# A helical minibinder for a bacterial NAD(P)H-dependent oxidoreductase

Our target is a bacterial NAD(P)H-dependent oxidoreductase, or possibly one domain of it: MTVALINASPKVKGSSSGILLNDLKECLGTKVDIEEICLRTSKLTQEIIEKLKKADTWVVAFPLYVDTLPSHLIACLKQLEKMTWKNKNLSIYGIANCGFYEGNQAEPALNVLKNWCAKAGCAYKGSLGIGGGGAIAVSGNMSGKAGLRANIYKAMKKFADRIIKKEGEVNKYATVAFPRFVYKIAAQNSWRKMIKANGGKTKDLSRRLDEEPADVKVQRKIVYEQ

Our starting design is an 83-residue minibinder: SYADELERILEQMLAYVEREYAEAVAAGDDPERAQALKDIIDIINQLLALVRKSKTSGLSESEAMELIRLGPLLMRSLDAVFQ

Everything we say about binding comes from computed structures and outcomes, with nothing measured.

Let's look at the site. A helical stretch of the target presents Phe181, Val182, Tyr183, Lys184, Ile185 and Ala186, just after a loop carrying Phe178 and Pro179. Another presents Gly133, Gly134, Ala135 and Val138. Around them lie loops bearing Tyr65, Gly99, Met142 and Leu148. The starting binder meets this largely nonpolar surface mainly with its first and third helices.

## Around target Ala186, Val138 and Tyr183

We begin in the binder's third helix. When A64K is modeled, the complex with the target is essentially unaffected. Ala64 only grazes target Asn189, and the lysine makes equally faint contact with target Ala186 and Met194. Elsewhere, binder Leu59 loses its backbone hydrogen bond to target Asn189. The long, charged side chain seems to find no firm partner, so we keep the starting design.

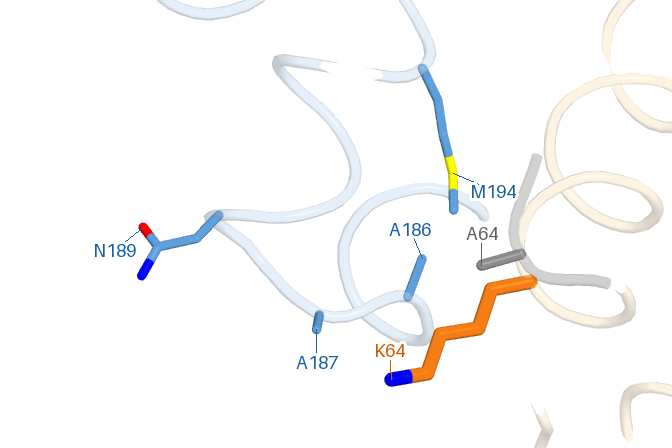
A64K near target Ala186, Asn189 and Met194, with the old side chain in gray, the new one in orange and target residues in blue. Each close-up shows one of several predicted models, with close polar atoms joined by dashes; the discussion ignores those that don't recur across predictions.

V17W, in the first helix, likely disfavors complex formation, and severely. Val17 has no lasting contact with the target, and with tryptophan there, the binder can no longer be placed with confidence. We have no new contacts to read, but the large indole may crowd the binder's own helices or the nearby interface. Valine stays.

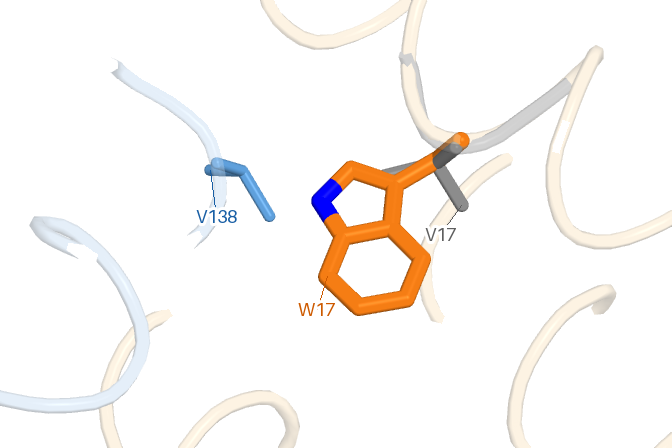
V17W laid onto the earlier design's pose, with target Val138.

In silico, P72G should not appreciably alter affinity for the target. Pro72, in the third helix, brushes target Tyr183, whereas glycine brushes Tyr101. Binder Ala64 also comes to rest against target Ala186. Swapping the most constrained residue for the most flexible makes little difference, which suggests that the interface asks little of this position. We keep proline.

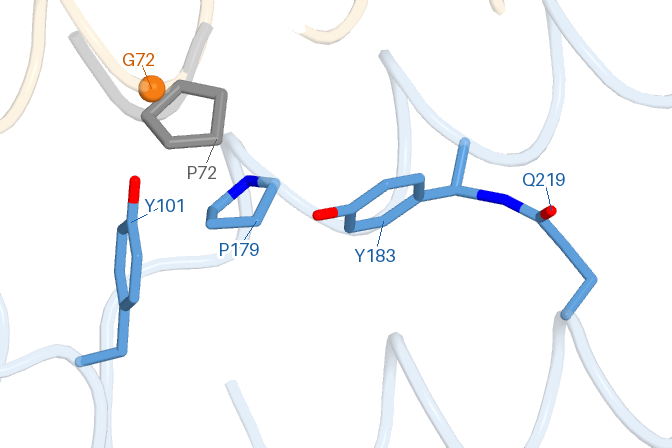
P72G with target Tyr101, Pro179 and Tyr183.

## The face around target Phe181 and Val182

When I9T is modeled, the complex is about as stable as before. Ile9, in the first helix, lies against target Gly147, Leu148 and Phe181, and the smaller, more polar threonine retains only Leu148. Meanwhile, binder Tyr2 gains a hydrogen bond to target Lys184, and binder Leu10 reaches target Phe178. Those gains may offset the loss. We stay with isoleucine.

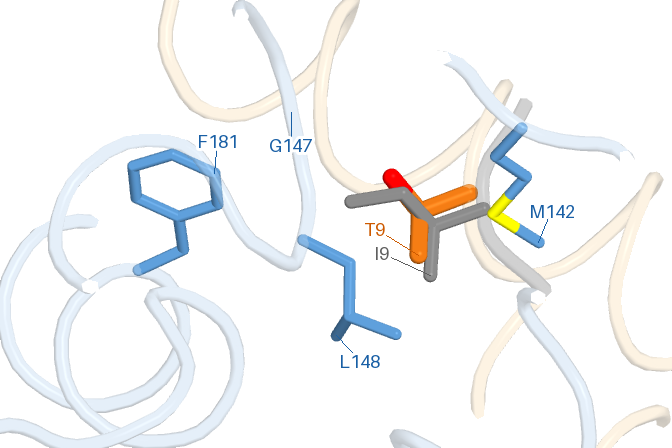
I9T with target Gly147, Leu148 and Phe181.

L6F likely leaves complex formation much as it is. Leu6, a turn earlier, nestles among target Phe178, Phe181, Val182 and Ile185, and phenylalanine meets the same partners. Elsewhere, binder Val51 reaches target Ile185, binder Ile68 reaches target Val182, and binder Gln83 hydrogen bonds to the backbone of target Asn97. The hydrophobic patch apparently accepts a ring without rewarding it, and we keep leucine.

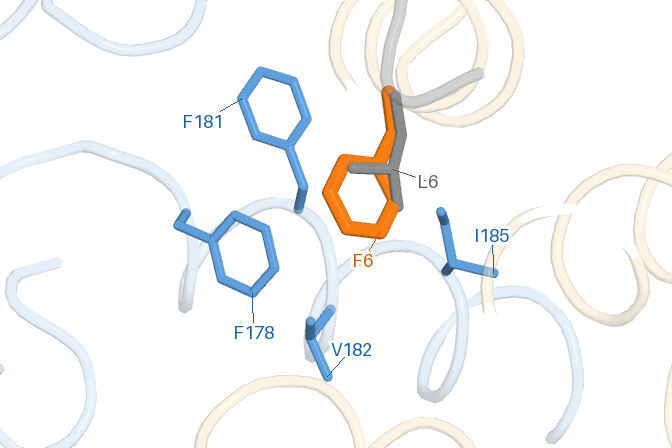
L6F among target Phe178, Phe181, Val182 and Ile185.

In silico, I68V should make little difference to affinity. Ile68, in the third helix, spans target Tyr183 and Ala186. Valine, one carbon shorter, holds Tyr183 and lets go of Ala186, so that contact seems to contribute little. The starting design is still the best design so far.

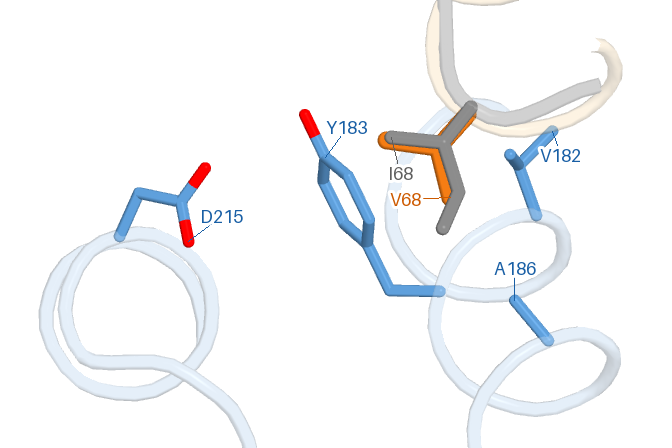
I68V with target Val182, Tyr183 and Ala186.

## From the target's glycines to Lys184

When Q83D is modeled, the complex is destabilized. Gln83, the binder's last residue, hovers near target Pro63, Asn97, Cys98, Gly99, Gly133 and Gly134. Aspartate is just as loosely held, drifting from Pro63, Cys98 and Gly99 toward Lys11 and Ser16. Binder Ala3 also loses touch with target Ile185. Plausibly, a short, charged side chain pays for shedding water here and gets no firm interaction in return. We discard the change.

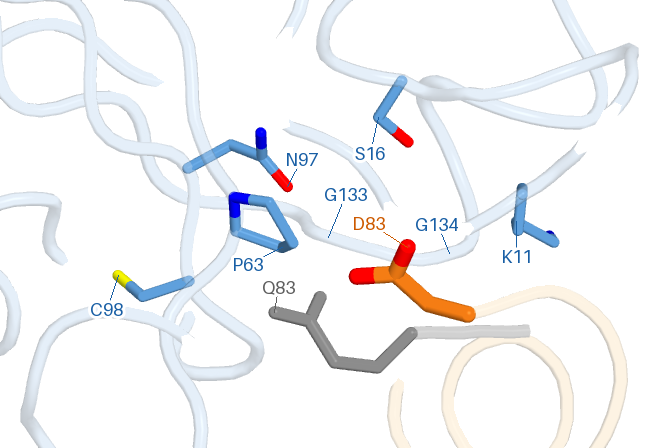
Q83D with target Lys11, Asn97, Gly133 and Gly134.

G71Y, in the third helix, likely has little effect on complex formation. Gly71 only skims target Phe178, Pro179 and Val182, while the tyrosine ring settles against them. Binder Leu10 also gains contact with target Phe178, and binder Ala64 with target Ala186. You might expect the extra contact to help, and these structures do not explain why it doesn't. Glycine stays.

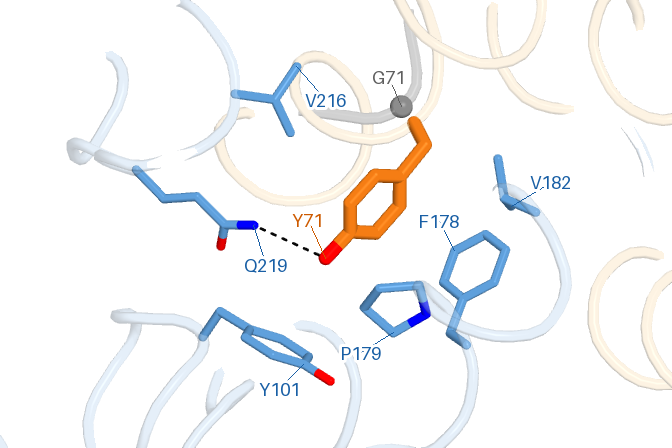
G71Y with target Phe178, Pro179 and Val182.

In silico, Y2D and D79N together should raise affinity for the target. At the start of the first helix, Asp2 touches target Phe181 and Lys184, just as Tyr2 does, but brings a negative charge near the lysine. In the third helix, Asp79 simply rests against target Gly99. Asn79 keeps that contact and adds hydrogen bonds to the backbone of target Gly99 and Gly134. Its amide can donate hydrogen bonds as well as accept them, which suits exposed backbone. This variant alone cannot divide the credit between the changes. We carry both forward in the best design so far.

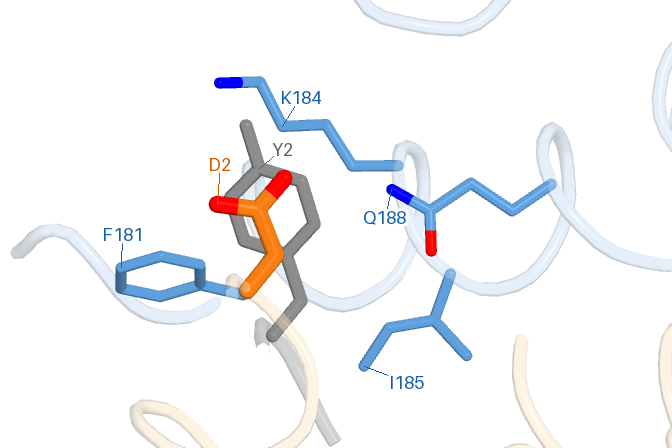
Y2D with target Phe181, Lys184 and Ile185.

## Target Phe178, Val138 and Ile185

When L6M and L74M are modeled together, the complex is destabilized. Met6 retains leucine's partners, target Phe178, Phe181, Val182 and Ile185. Met74, in the third helix, touches target Phe178, as Leu74 does. The contacts therefore don't explain the loss. Methionine's flexible chain may cost more to hold in place, but we cannot say which change is responsible. Both leucines stay.

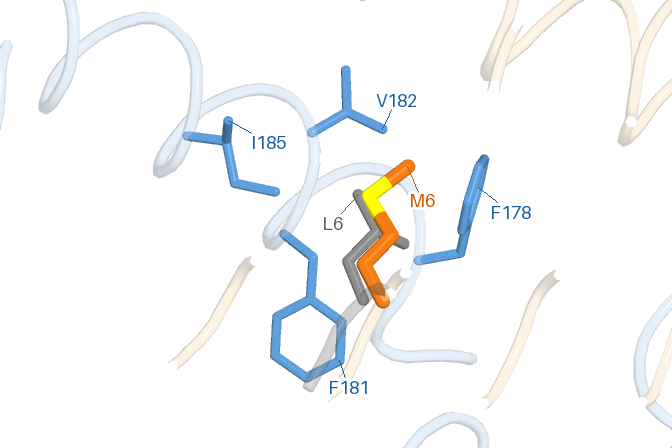
L6M among target Phe178, Phe181, Val182 and Ile185.

L78Y likely disfavors complex formation by a wide margin. Leu78, in the third helix, fits against target Gly134, Ala135 and Val138. With tyrosine, the prediction yields no reliable arrangement of the two proteins. Such small target residues let the helices approach closely, so we can infer that there is too little room for a rigid ring and its hydroxyl. We keep leucine.

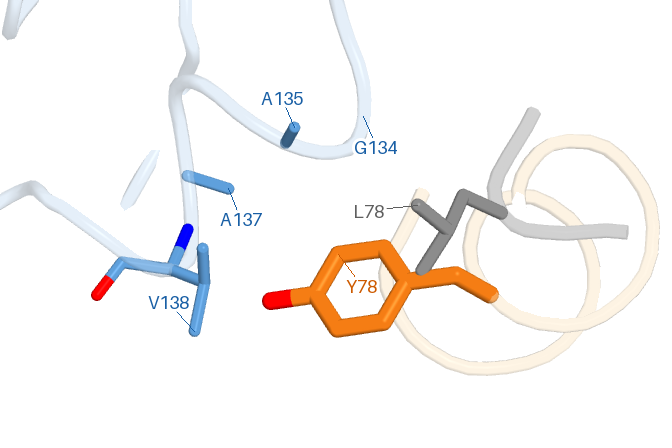
L78Y with target Gly134, Ala135 and Val138.

In silico, S54I should raise affinity for the target. Ser54, in the second helix, makes only glancing contact with target Ile185, whereas isoleucine sits firmly against it. Binder Asp2 also reaches that residue, while binder Leu67 shifts away from it toward target Val182 and Ala186. A branched hydrocarbon probably covers Ile185 better than a small hydroxyl group can. Ile54 joins Asp2 and Asn79 in the best design so far.

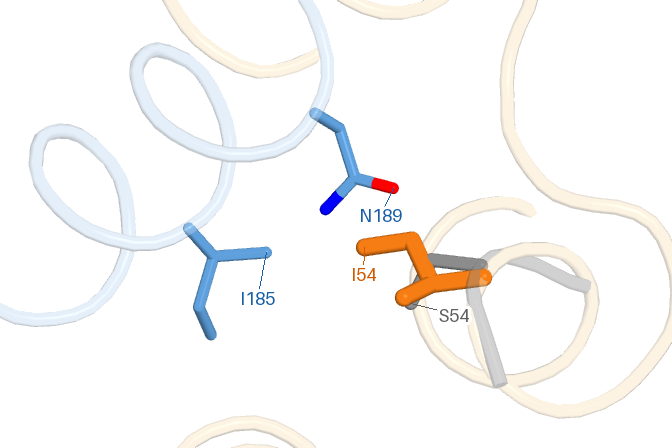
S54I with target Ile185 and Asn189.

## The target's Gly99 loop and Val182

When Q83M is modeled, the complex is stabilized. In the best design so far, Gln83 lies against target Gly99 and Gly133 and hydrogen bonds to target Asn97 and the backbone of Gly134. Methionine gives up those bonds, keeps Gly99 and Gly133, and adds Cys98, while its own backbone hydrogen bonds to target Tyr65. Recall that aspartate is unfavorable here in the predictions. Together, these variants suggest that the spot prefers a long, uncharged side chain, and a nonpolar one most of all. We carry Met83 forward.

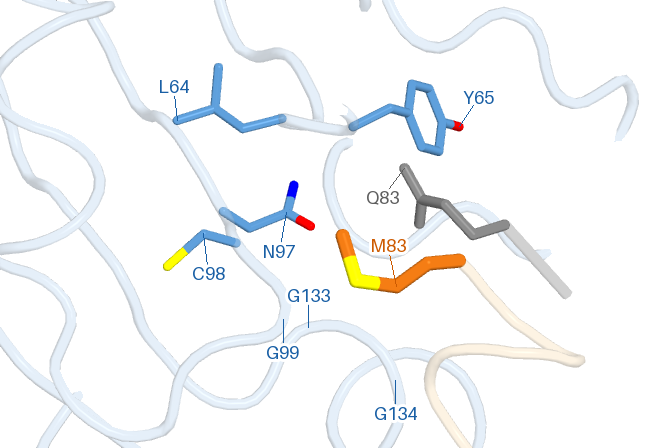
Q83M with target Tyr65, Cys98, Gly99 and Gly133.

N79D, which restores the original residue, likely disfavors complex formation. Asn79 hydrogen bonds to the backbone of both target Gly99 and Gly134. Aspartate still touches Gly99 but keeps only the bond to Gly134, probably because a carboxylate has no hydrogen to offer a backbone carbonyl. This variant isolates position 79 and supports a role for asparagine in the earlier paired gain, although it leaves the value of Asp2 open. We keep Asn79.

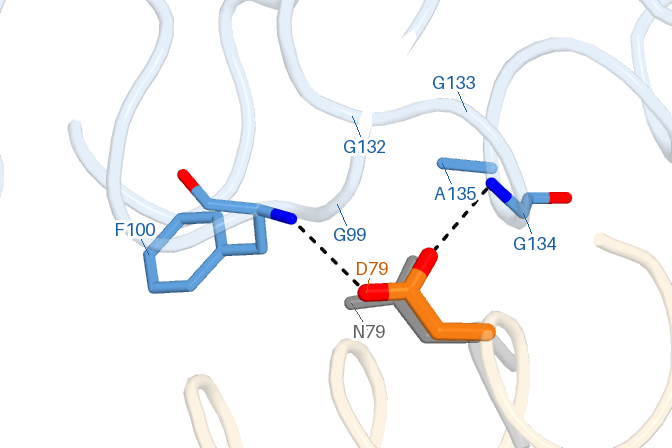
N79D with target Gly99, Gly133 and Gly134.

In silico, L67V should lower affinity for the target. Leu67, in the third helix, leans on target Val182, and valine does too, so the partner alone doesn't explain the result. The shorter side chain may fill the space less well, and its branching next to the backbone is less comfortable in a helix. Leucine stays.

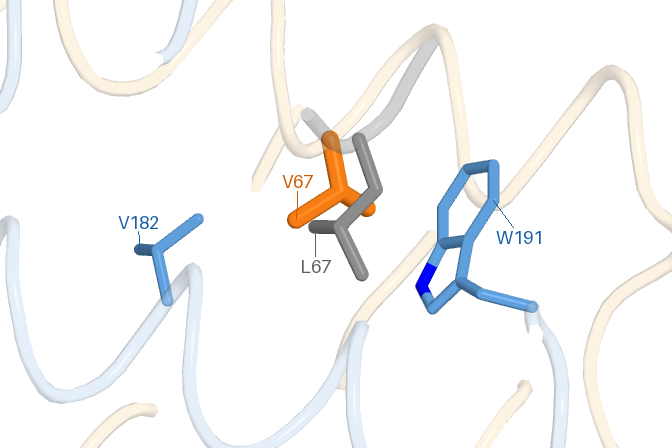
L67V with target Val182 and Trp191.

## The whole interface

The best design overall carries Y2D, S54I, D79N and Q83M: SDADELERILEQMLAYVEREYAEAVAAGDDPERAQALKDIIDIINQLLALVRKIKTSGLSESEAMELIRLGPLLMRSLNAVFM

It is predicted to bind far better than the starting design, with a confidently modeled interface in which binder Asp2 forms a salt bridge with target Lys184.

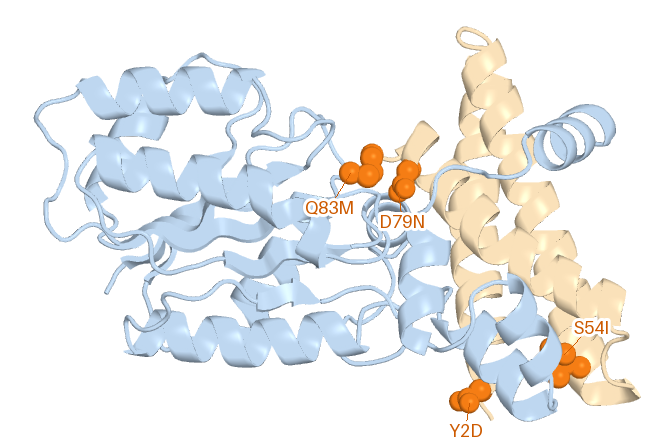
The final complex, with the target in pale blue, the binder in pale orange and the side chains that differ from the start as orange spheres.

So what does this target want? The predictions favor nonpolar side chains over its hydrophobic face: binder Leu6 among target Phe178, Phe181, Val182 and Ile185, binder Leu74 and Met75 against target Phe178, leucine at 67 against target Val182, and isoleucine at 54 against target Ile185. Beside target Gly134, Ala135 and Val138, they favor a compact leucine at 78. Near target Gly99, they favor a neutral amide at 79 to hydrogen bond with the backbone, and a long, nonpolar methionine at 83. Aspartate at 2 is compatible with target Lys184, though its own contribution is untested.

The predictions tolerate phenylalanine at 6, threonine at 9, lysine at 64, valine at 68, tyrosine at 71 and glycine at 72, without favoring them. They argue against aspartate at 79 or 83, valine at 67, and methionines at 6 and 74 together. Most strongly, they argue against the bulk of tryptophan at 17 and tyrosine at 78.